# What does a DinB-like protein surface ask of a small binder?

The target is a DinB-like domain-containing protein from Bacteria, possibly one domain of a longer chain: MPDDRALREQLIQLVRGGHAHATFDQAIRDFPPGRMGVRPPGAEHSAWELLEHMRLAQNDILRFSQSADWVSPEFPGGYWPKAPAPKKPGDWSDSVRAFHQDLAEFEALVRDPAQDLYRKFPWGDGQTLLREALLIADHNSYHLGQLVLVRRLLGSWPE

The starting binder is a 78-residue miniprotein: GESPAERLERRKALSRSLLEPGDAQSFIRVLEEGAARGLSDDEIAERLGPAMARFPGAPRQRLTPEQRREQARRFLDQ

The two are predicted to dock like this:
Amino acid sequence: MPDDRALREQLIQLVRGGHAHATFDQAIRDFPPGRMGVRPPGAEHSAWELLEHMRLAQNDILRFSQSADWVSPEFPGGYWPKAPAPKKPGDWSDSVRAFHQDLAEFEALVRDPAQDLYRKFPWGDGQTLLREALLIADHNSYHLGQLVLVRRLLGSWPE
Amino acid sequence: GESPAERLERRKALSRSLLEPGDAQSFIRVLEEGAARGLSDDEIAERLGPAMARFPGAPRQRLTPEQRREQARRFLDQ
């Protein structure tokens, strides 16, 4: 039987990022609270909106991969927060923590050799765990690029 | 209140805000065509349903054509 250990490790490294662009942690570290809800000119989203969008999409991918009983959020509005800014002081850190917790759960799923990377989920529409891992990486990388740009346009990117 | 032109612009703005850029372009094309043809909201939702099925960000569970139209109708009514 082929040993998928190297592939699984590469998928995990890819979803963590940092090989070609800023990581999630770099993008959100010490983000100034007064700027979290600001959409600079030309941007459709604030940093808060991008953080929550990444968290919600990643959570959906994770829970779908774990259970036939998962019901996805209403598309598209359910994948975005209701407001451009956090409502309470702890909301940002709670979102960051939840993002990390879900990512760690997803990594564990990919690392588990009992999980078949190539089998189509019976409850899906052709998705495999491999496809979901690549999608998390693809989607997070795209929105991290936006988040870094938003942060730089606001003068808030740390030197 | 809201004129047909104002409704179109609001829905286009909503599409840009809630959809990945490629998906937004597809939705906006359907919205603009619908407005130009004078289609009802139900007719526009019927056209959006299949477009939503082709989006890479679409919901993961299989939806029937009717469920996709209902989803599109809820989007239009936001």

What does the site look like? Target helices supply a nonpolar groove (Ala57, Ile61, Tyr79, Leu135) and a polar patch (His53, His139, Tyr142, His143). Beside them, loops present Phe75, Trp80, Glu74 and Asp125.

How does the starting binder sit there? Its Glu20 hydrogen-bonds to the three histidines. Its Leu19, Met52, Phe55 and Pro59 gather around the target's Phe75, while Arg60 pairs with Glu132 and Arg74 with Glu74.

How are outcomes decided? Structures and outcomes alike are computed: each label rests on predicted interface scores, not on measured affinities. Each design is compared with the working design, the best so far.

## Around the target's Phe75 and Asp125

What happens when F55K and R74V are made together in the starting binder?

Predicted affinity is lower, so the starting binder remains the working design. Phe55, in a loop, packs against the target's Phe75, and Arg74, in helix 5, forms a salt bridge with Glu74. The variant has no reliable modelled pose. A plausible reason is that one edit puts a charge beside an aromatic ring while the other removes a charge that was paired, though the two are not separated.

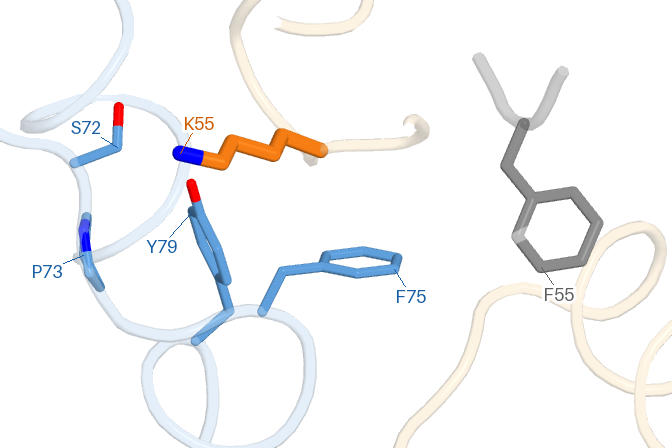
Close-up of F55K near the target's Ser72, Pro73, Phe75 and Tyr79, laid onto the earlier design's pose, with the old side chain gray, the new one orange and the target's residues blue. In every panel, a dashed line is a polar contact in that particular model; the text counts only contacts that most of the models share.

What do L19A, D23E and A58F do as a set?

This design is more likely to bind, by the model, and becomes the working design. Ala19 gives up Leu19's packing on Phe75 and Pro76. In exchange, Glu23 in helix 2 now packs on Phe75, and Phe58 in helix 4 reaches Ala57, Ile61, Phe75 and Tyr79, where Ala58 made only slight contact. The large aromatic side chain probably fills nonpolar space that alanine leaves open, but the gain belongs to the set.

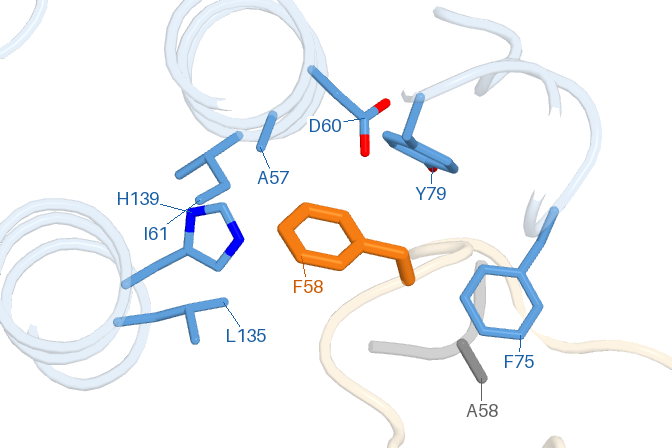
Close-up of A58F with the target's Ala57, Asp60, Ile61, Phe75, Tyr79, Leu135 and His139.

What if P21D and G57F are added next?

The calculation strongly disfavors the pair, and the working design stands. Pro21, at helix 2, had packed on Tyr142; Gly57, in helix 4, had only grazed Arg131 and Leu135. With no dependable pose for the variant, the contacts don't explain the drop or say which edit matters more.

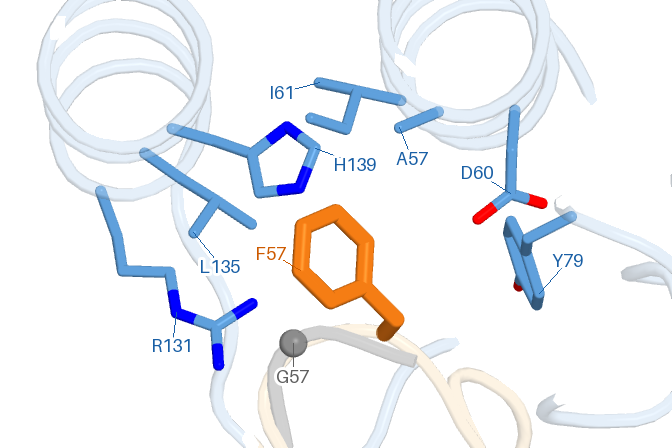
Close-up of G57F with the target's Ala57, Asp60, Ile61, Tyr79, Arg131, Leu135 and His139.

And R62Y on its own?

Predicted affinity decreases sharply, and the edit is not kept. Arg62 sits in a loop, where its side chain forms a salt bridge with Asp125 and a hydrogen bond to the backbone of Gly124. Tyrosine carries no positive charge to pair with Asp125, which is the likely reason, although the variant's own pose is too uncertain to inspect.

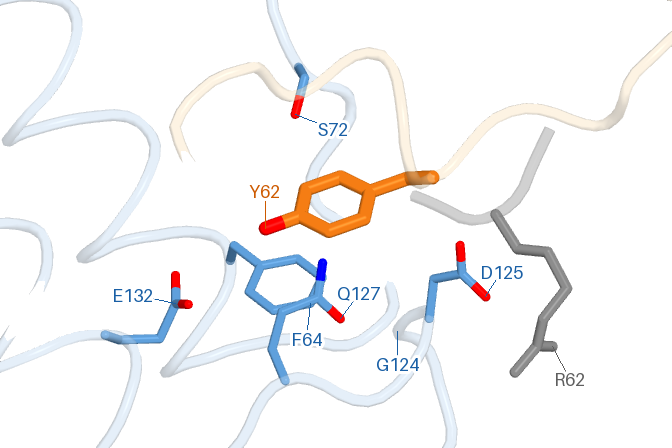
Close-up of R62Y, laid onto the earlier design's pose, with the target's Phe64, Ser72, Gly124, Asp125, Gln127 and Glu132.

## From the histidine patch to Pro76

How does the triple edit E20D, G57F and L63R fare?

It is expected to reduce affinity, so nothing carries forward. Asp20 keeps its hydrogen bonds to His139 and His143 but loses the one to His53. Phe57 gains packing on Leu135 and His139, while position 63 has no steady target contact before or after. Elsewhere, Pro59 leaves Phe75, Arg60 no longer packs on Asp60, and Gln61 drops its hydrogen bond to Ser72. Those scattered losses may outweigh the new packing, but no single edit can be blamed.

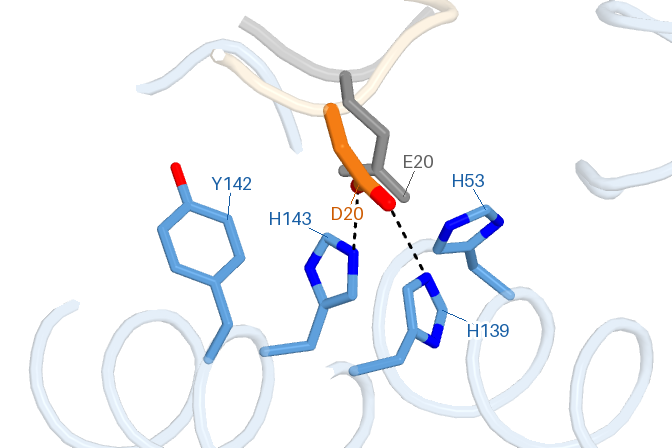
Close-up of E20D with the target's His53, His139, Tyr142 and His143.

What about E20D combined with R62Y?

The model makes this design far less likely to bind, and the working design is unchanged. Neither new side chain has a trustworthy position. The loss of Arg62's charge opposite Asp125 is a reasonable suspect, since R62Y alone also fell steeply. The contribution of E20D stays hidden.

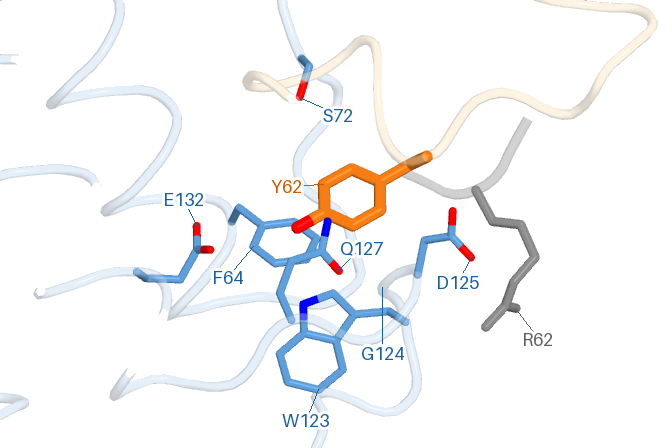
Close-up of R62Y, laid onto the earlier design's pose, with the target's Phe64, Ser72, Trp123, Gly124, Asp125, Gln127 and Glu132.

Do S17A and A19M change the picture?

Predicted affinity is higher, and both edits join the working design. Residue 17, in helix 1, hydrogen-bonds to His45 through its backbone, and that bond survives the change to alanine. Met19, in the following loop, packs on Phe75 and Pro76, where Ala19 only brushed Trp80. Phe55 and Gln71 also gain contact with Phe75, though Phe58 loses its own and Gln61 loses Ser72. Methionine's greater nonpolar bulk plausibly helps, but the edits were tried only as a pair.

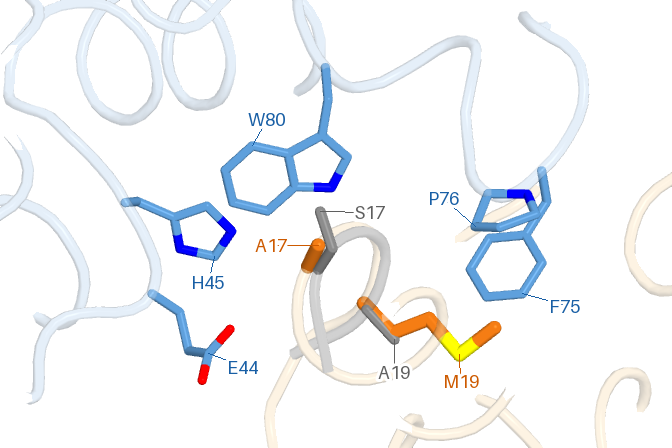
Close-up of S17A and A19M with the target's Glu44, His45, Phe75, Pro76 and Trp80.

What follows from A17S with R62F?

The pair is heavily disfavored by the calculation, so Ala17 and Arg62 stay. Arg62 was again bonded to Gly124's backbone and paired with Asp125. Phenylalanine can do neither with its side chain, a likely source of trouble. Still, the pose is unreliable and A17S is not tested separately.

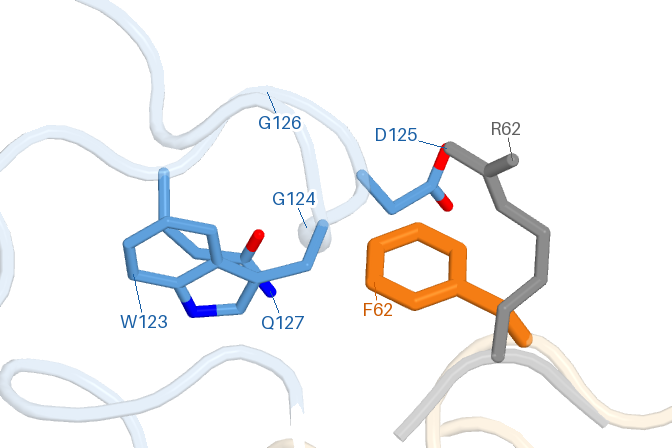
Close-up of R62F, laid onto the earlier design's pose, with the target's Trp123, Gly124, Asp125, Gly126 and Gln127.

## The groove under helix 4

What does G57F do in the current working design, with no other edit?

This design is favored by the calculation and becomes the working design. Gly57 has no side chain to offer the groove; Phe57 packs on Ala57, Ile61, Tyr79, Leu135 and His139. Glu20 also comes to pack on His139, and Arg60 gains a salt bridge with Asp60. Filling a largely nonpolar groove with an aromatic ring is the simplest explanation, and here the edit stands alone.

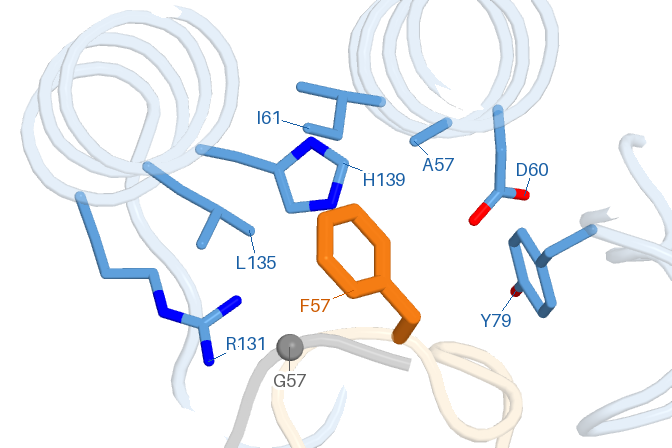
Close-up of G57F with the target's Ala57, Asp60, Ile61, Tyr79, Arg131, Leu135 and His139.

Would a larger ring, F57W, do more?

Predicted affinity is about the same, so Phe57 is retained. Trp57 still packs on Ala57, Ile61, Leu135 and His139 but loses Tyr79. Gln61 picks up Val71 and Arg62 picks up Gly124. Both residues are large and aromatic, which may be why the model barely separates them.

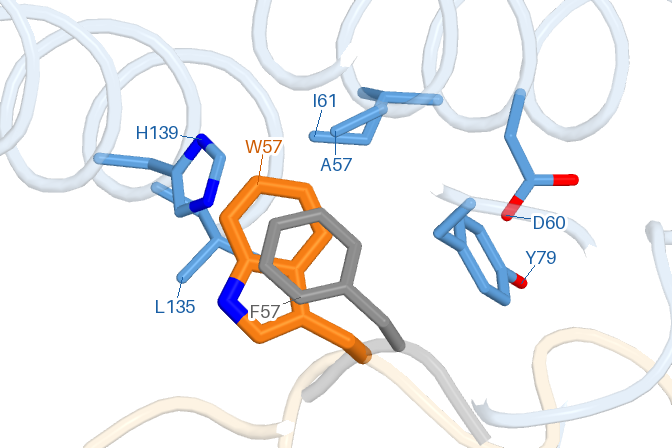
Close-up of F57W with the target's Ala57, Asp60, Ile61, Tyr79, Leu135 and His139.

## Back to the histidine patch

What if the patch is met with nonpolar side chains, E20I and P21F?

Predicted affinity falls far below that of the working design, which stays in place. Glu20 had hydrogen bonds to His53, His139 and His143; Ile20 has none and packs on Tyr142 instead. Phe21 scarcely meets Tyr142, where Pro21 had packed. The loss of polar partners for three histidines is the likely problem, though the edits came together.

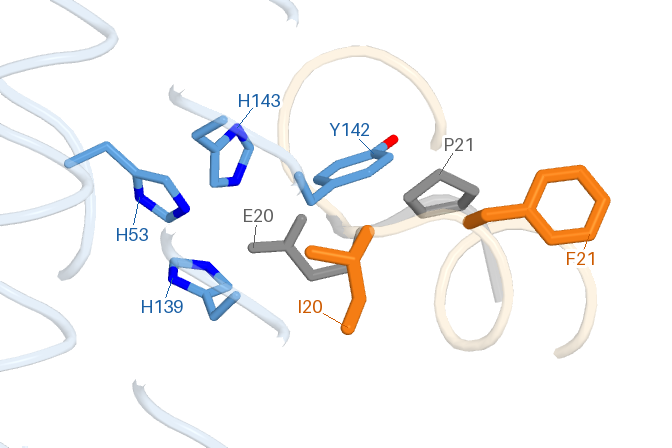
Close-up of E20I and P21F with the target's His53, His139, Tyr142 and His143.

And with two acids, E20D and P21D?

This design is expected to enhance affinity, and both edits are carried forward. Asp20 keeps the hydrogen bonds to all three histidines, without Glu20's packing on His139. Asp21 replaces Pro21's packing with hydrogen bonds to Tyr142 and Gln146. Arg16 now packs on Glu44, while Leu18 leaves Trp80. Polar side chains plausibly suit this polar patch, but the pair shares the credit.

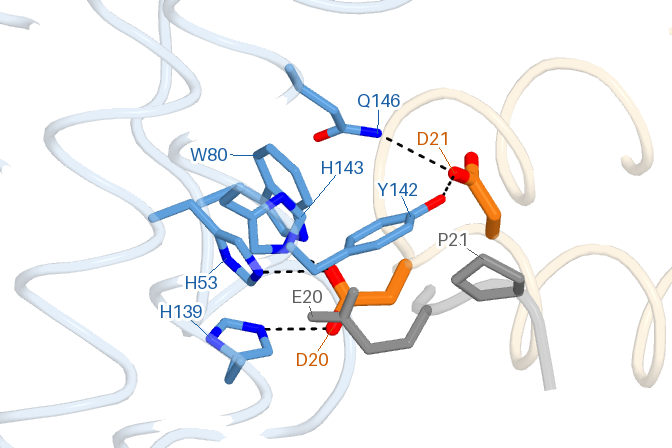
Close-up of E20D and P21D with the target's His53, Trp80, His139, Tyr142, His143 and Gln146.

How does the set F55L, F57I and Q71H compare?

It is less likely to bind, by the model, so all three positions revert. Leu55 still packs on Phe75. Ile57, however, touches only Tyr79 and His139, losing Ala57, Ile61 and Leu135, and His71 loses both its packing and its hydrogen bond at Phe75. Smaller, non-aromatic side chains at 55 and 57 may fill the site less well, but the edits cannot be ranked.

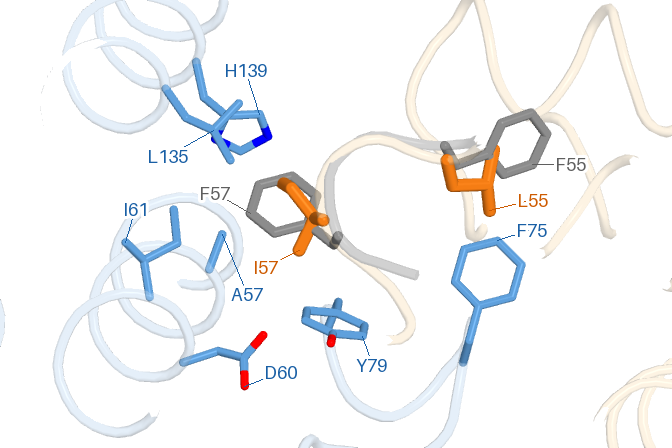
Close-up of F57I and F55L with the target's Ala57, Asp60, Ile61, Phe75, Tyr79, Leu135 and His139.

What do A17S and D21F bring?

A large drop in predicted affinity, and neither edit is kept. Phe21 makes only slight contact with Tyr142, and the hydrogen bonds Asp21 made to Tyr142 and Gln146 are gone. Ser17 no longer shows the backbone hydrogen bond to His45. Swapping an acid for a nonpolar ring in a polar patch is a plausible cause, with A17S a possible contributor.

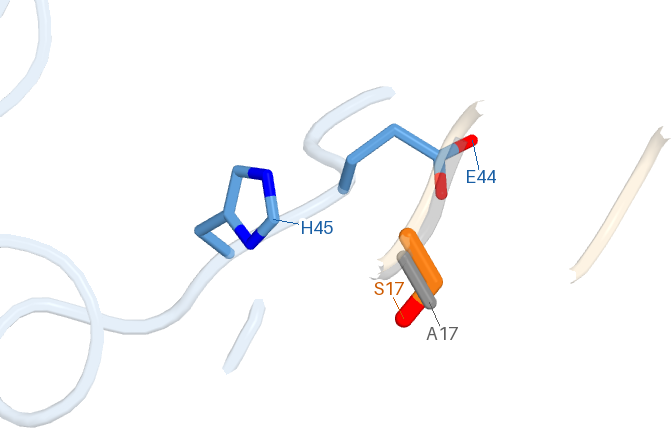
Close-up of A17S with the target's Glu44 and His45.

## Helix 1 and the loop after it

What happens with A17V, L18R and F75K together?

The calculation disfavors this design by a wide margin, and the working design holds. Leu18 in helix 1 and the binder's own Phe75 in helix 5 both pack on the target's Pro76. The edits replace both with positively charged side chains, a poor match for a nonpolar contact. No confident pose emerges, so the share of each edit is unknown.

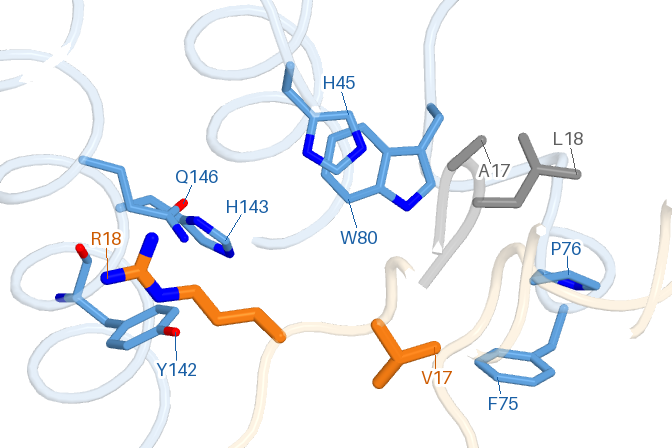
Close-up of L18R and A17V, laid onto the earlier design's pose, with the target's His45, Phe75, Pro76, Trp80, Tyr142, His143 and Gln146.

And D20L by itself?

Predicted affinity is much lower, and Asp20 remains. Leu20 does touch the target, packing on His139, Tyr142 and His143, but the hydrogen bonds to His53, His139 and His143 disappear. Since this is the only edit, the comparison is clean: nonpolar contact probably cannot replace those polar bonds.

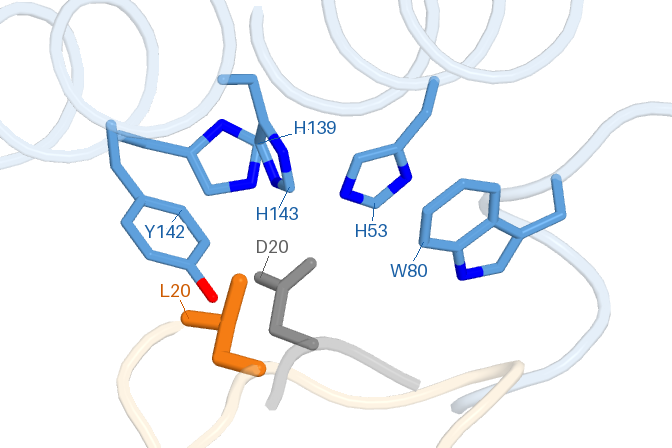
Close-up of D20L with the target's His53, Trp80, His139, Tyr142 and His143.

Finally, what do M19V and R74N do?

The pair is expected to reduce affinity greatly, so neither is adopted. Val19 keeps Pro76 but loses Phe75. Asn74 trades the salt bridge with Glu74 for a hydrogen bond and packing. The shorter side chain and the missing charge may both hurt, in proportions this design cannot reveal.

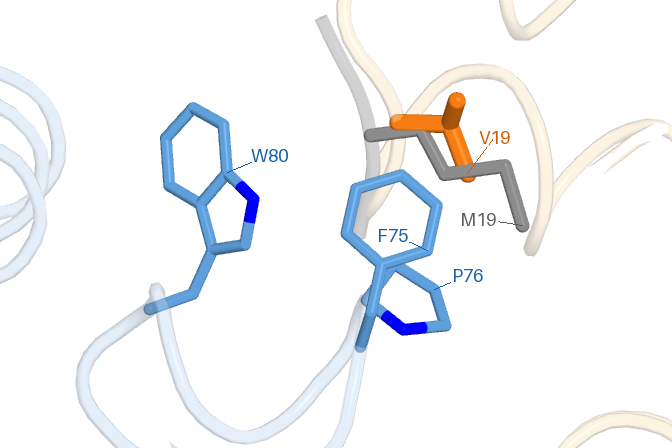
Close-up of M19V with the target's Phe75, Pro76 and Trp80.

So which design ends up best overall? It is the one formed when E20D and P21D were accepted. Relative to the start it carries S17A, L19M, E20D, P21D, D23E, G57F and A58F, and its predicted affinity is far higher.

The best design reads: GESPAERLERRKALSRALMDDGEAQSFIRVLEEGAARGLSDDEIAERLGPAMARFPFFPRQRLTPEQRREQARRFLDQ

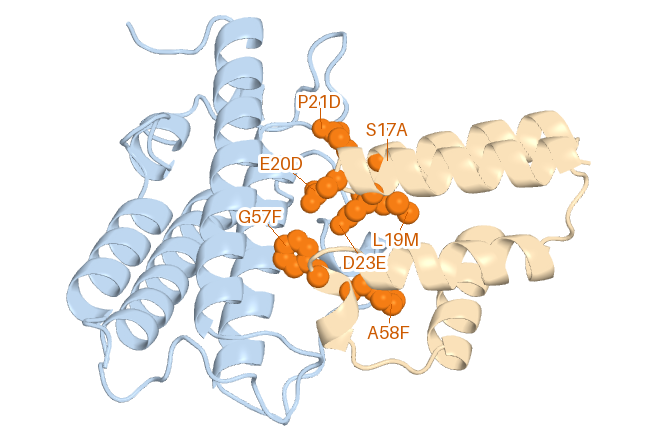
The whole final complex, with the target pale blue, the binder pale orange and the side chains that differ from the start shown as orange spheres.

## What this target wants from a binder

Which positions carry the interface? The clearest evidence is at 20, 57 and 62. At 20 the predictions favor an acid facing the three histidines: leucine alone costs a great deal, and isoleucine fell in a pair. Whether Asp beats Glu is unsettled. At 57 they favor a large aromatic side chain in the groove, with Phe and Trp nearly equal, although G57F also appeared in two earlier combinations that lost. At 62 they favor arginine near Asp125; Tyr failed alone, and both Tyr and Phe failed in pairs.

What is likely but less certain? Asp21 seems to suit Tyr142 and Gln146, but it gained only alongside E20D and had failed alongside G57F. Phe55 and Met19 supply nonpolar contact to the target's Phe75, and Arg74 pairs with Glu74; their replacements lost only in combinations. Phe58 likewise arrived in a group.

What should be avoided? The predictions speak against nonpolar side chains facing the histidines and against losing the positive charge at 62. They also give reason for caution about placing lysine or arginine where the binder packs on Phe75 and Pro76, though no such edit was tested alone.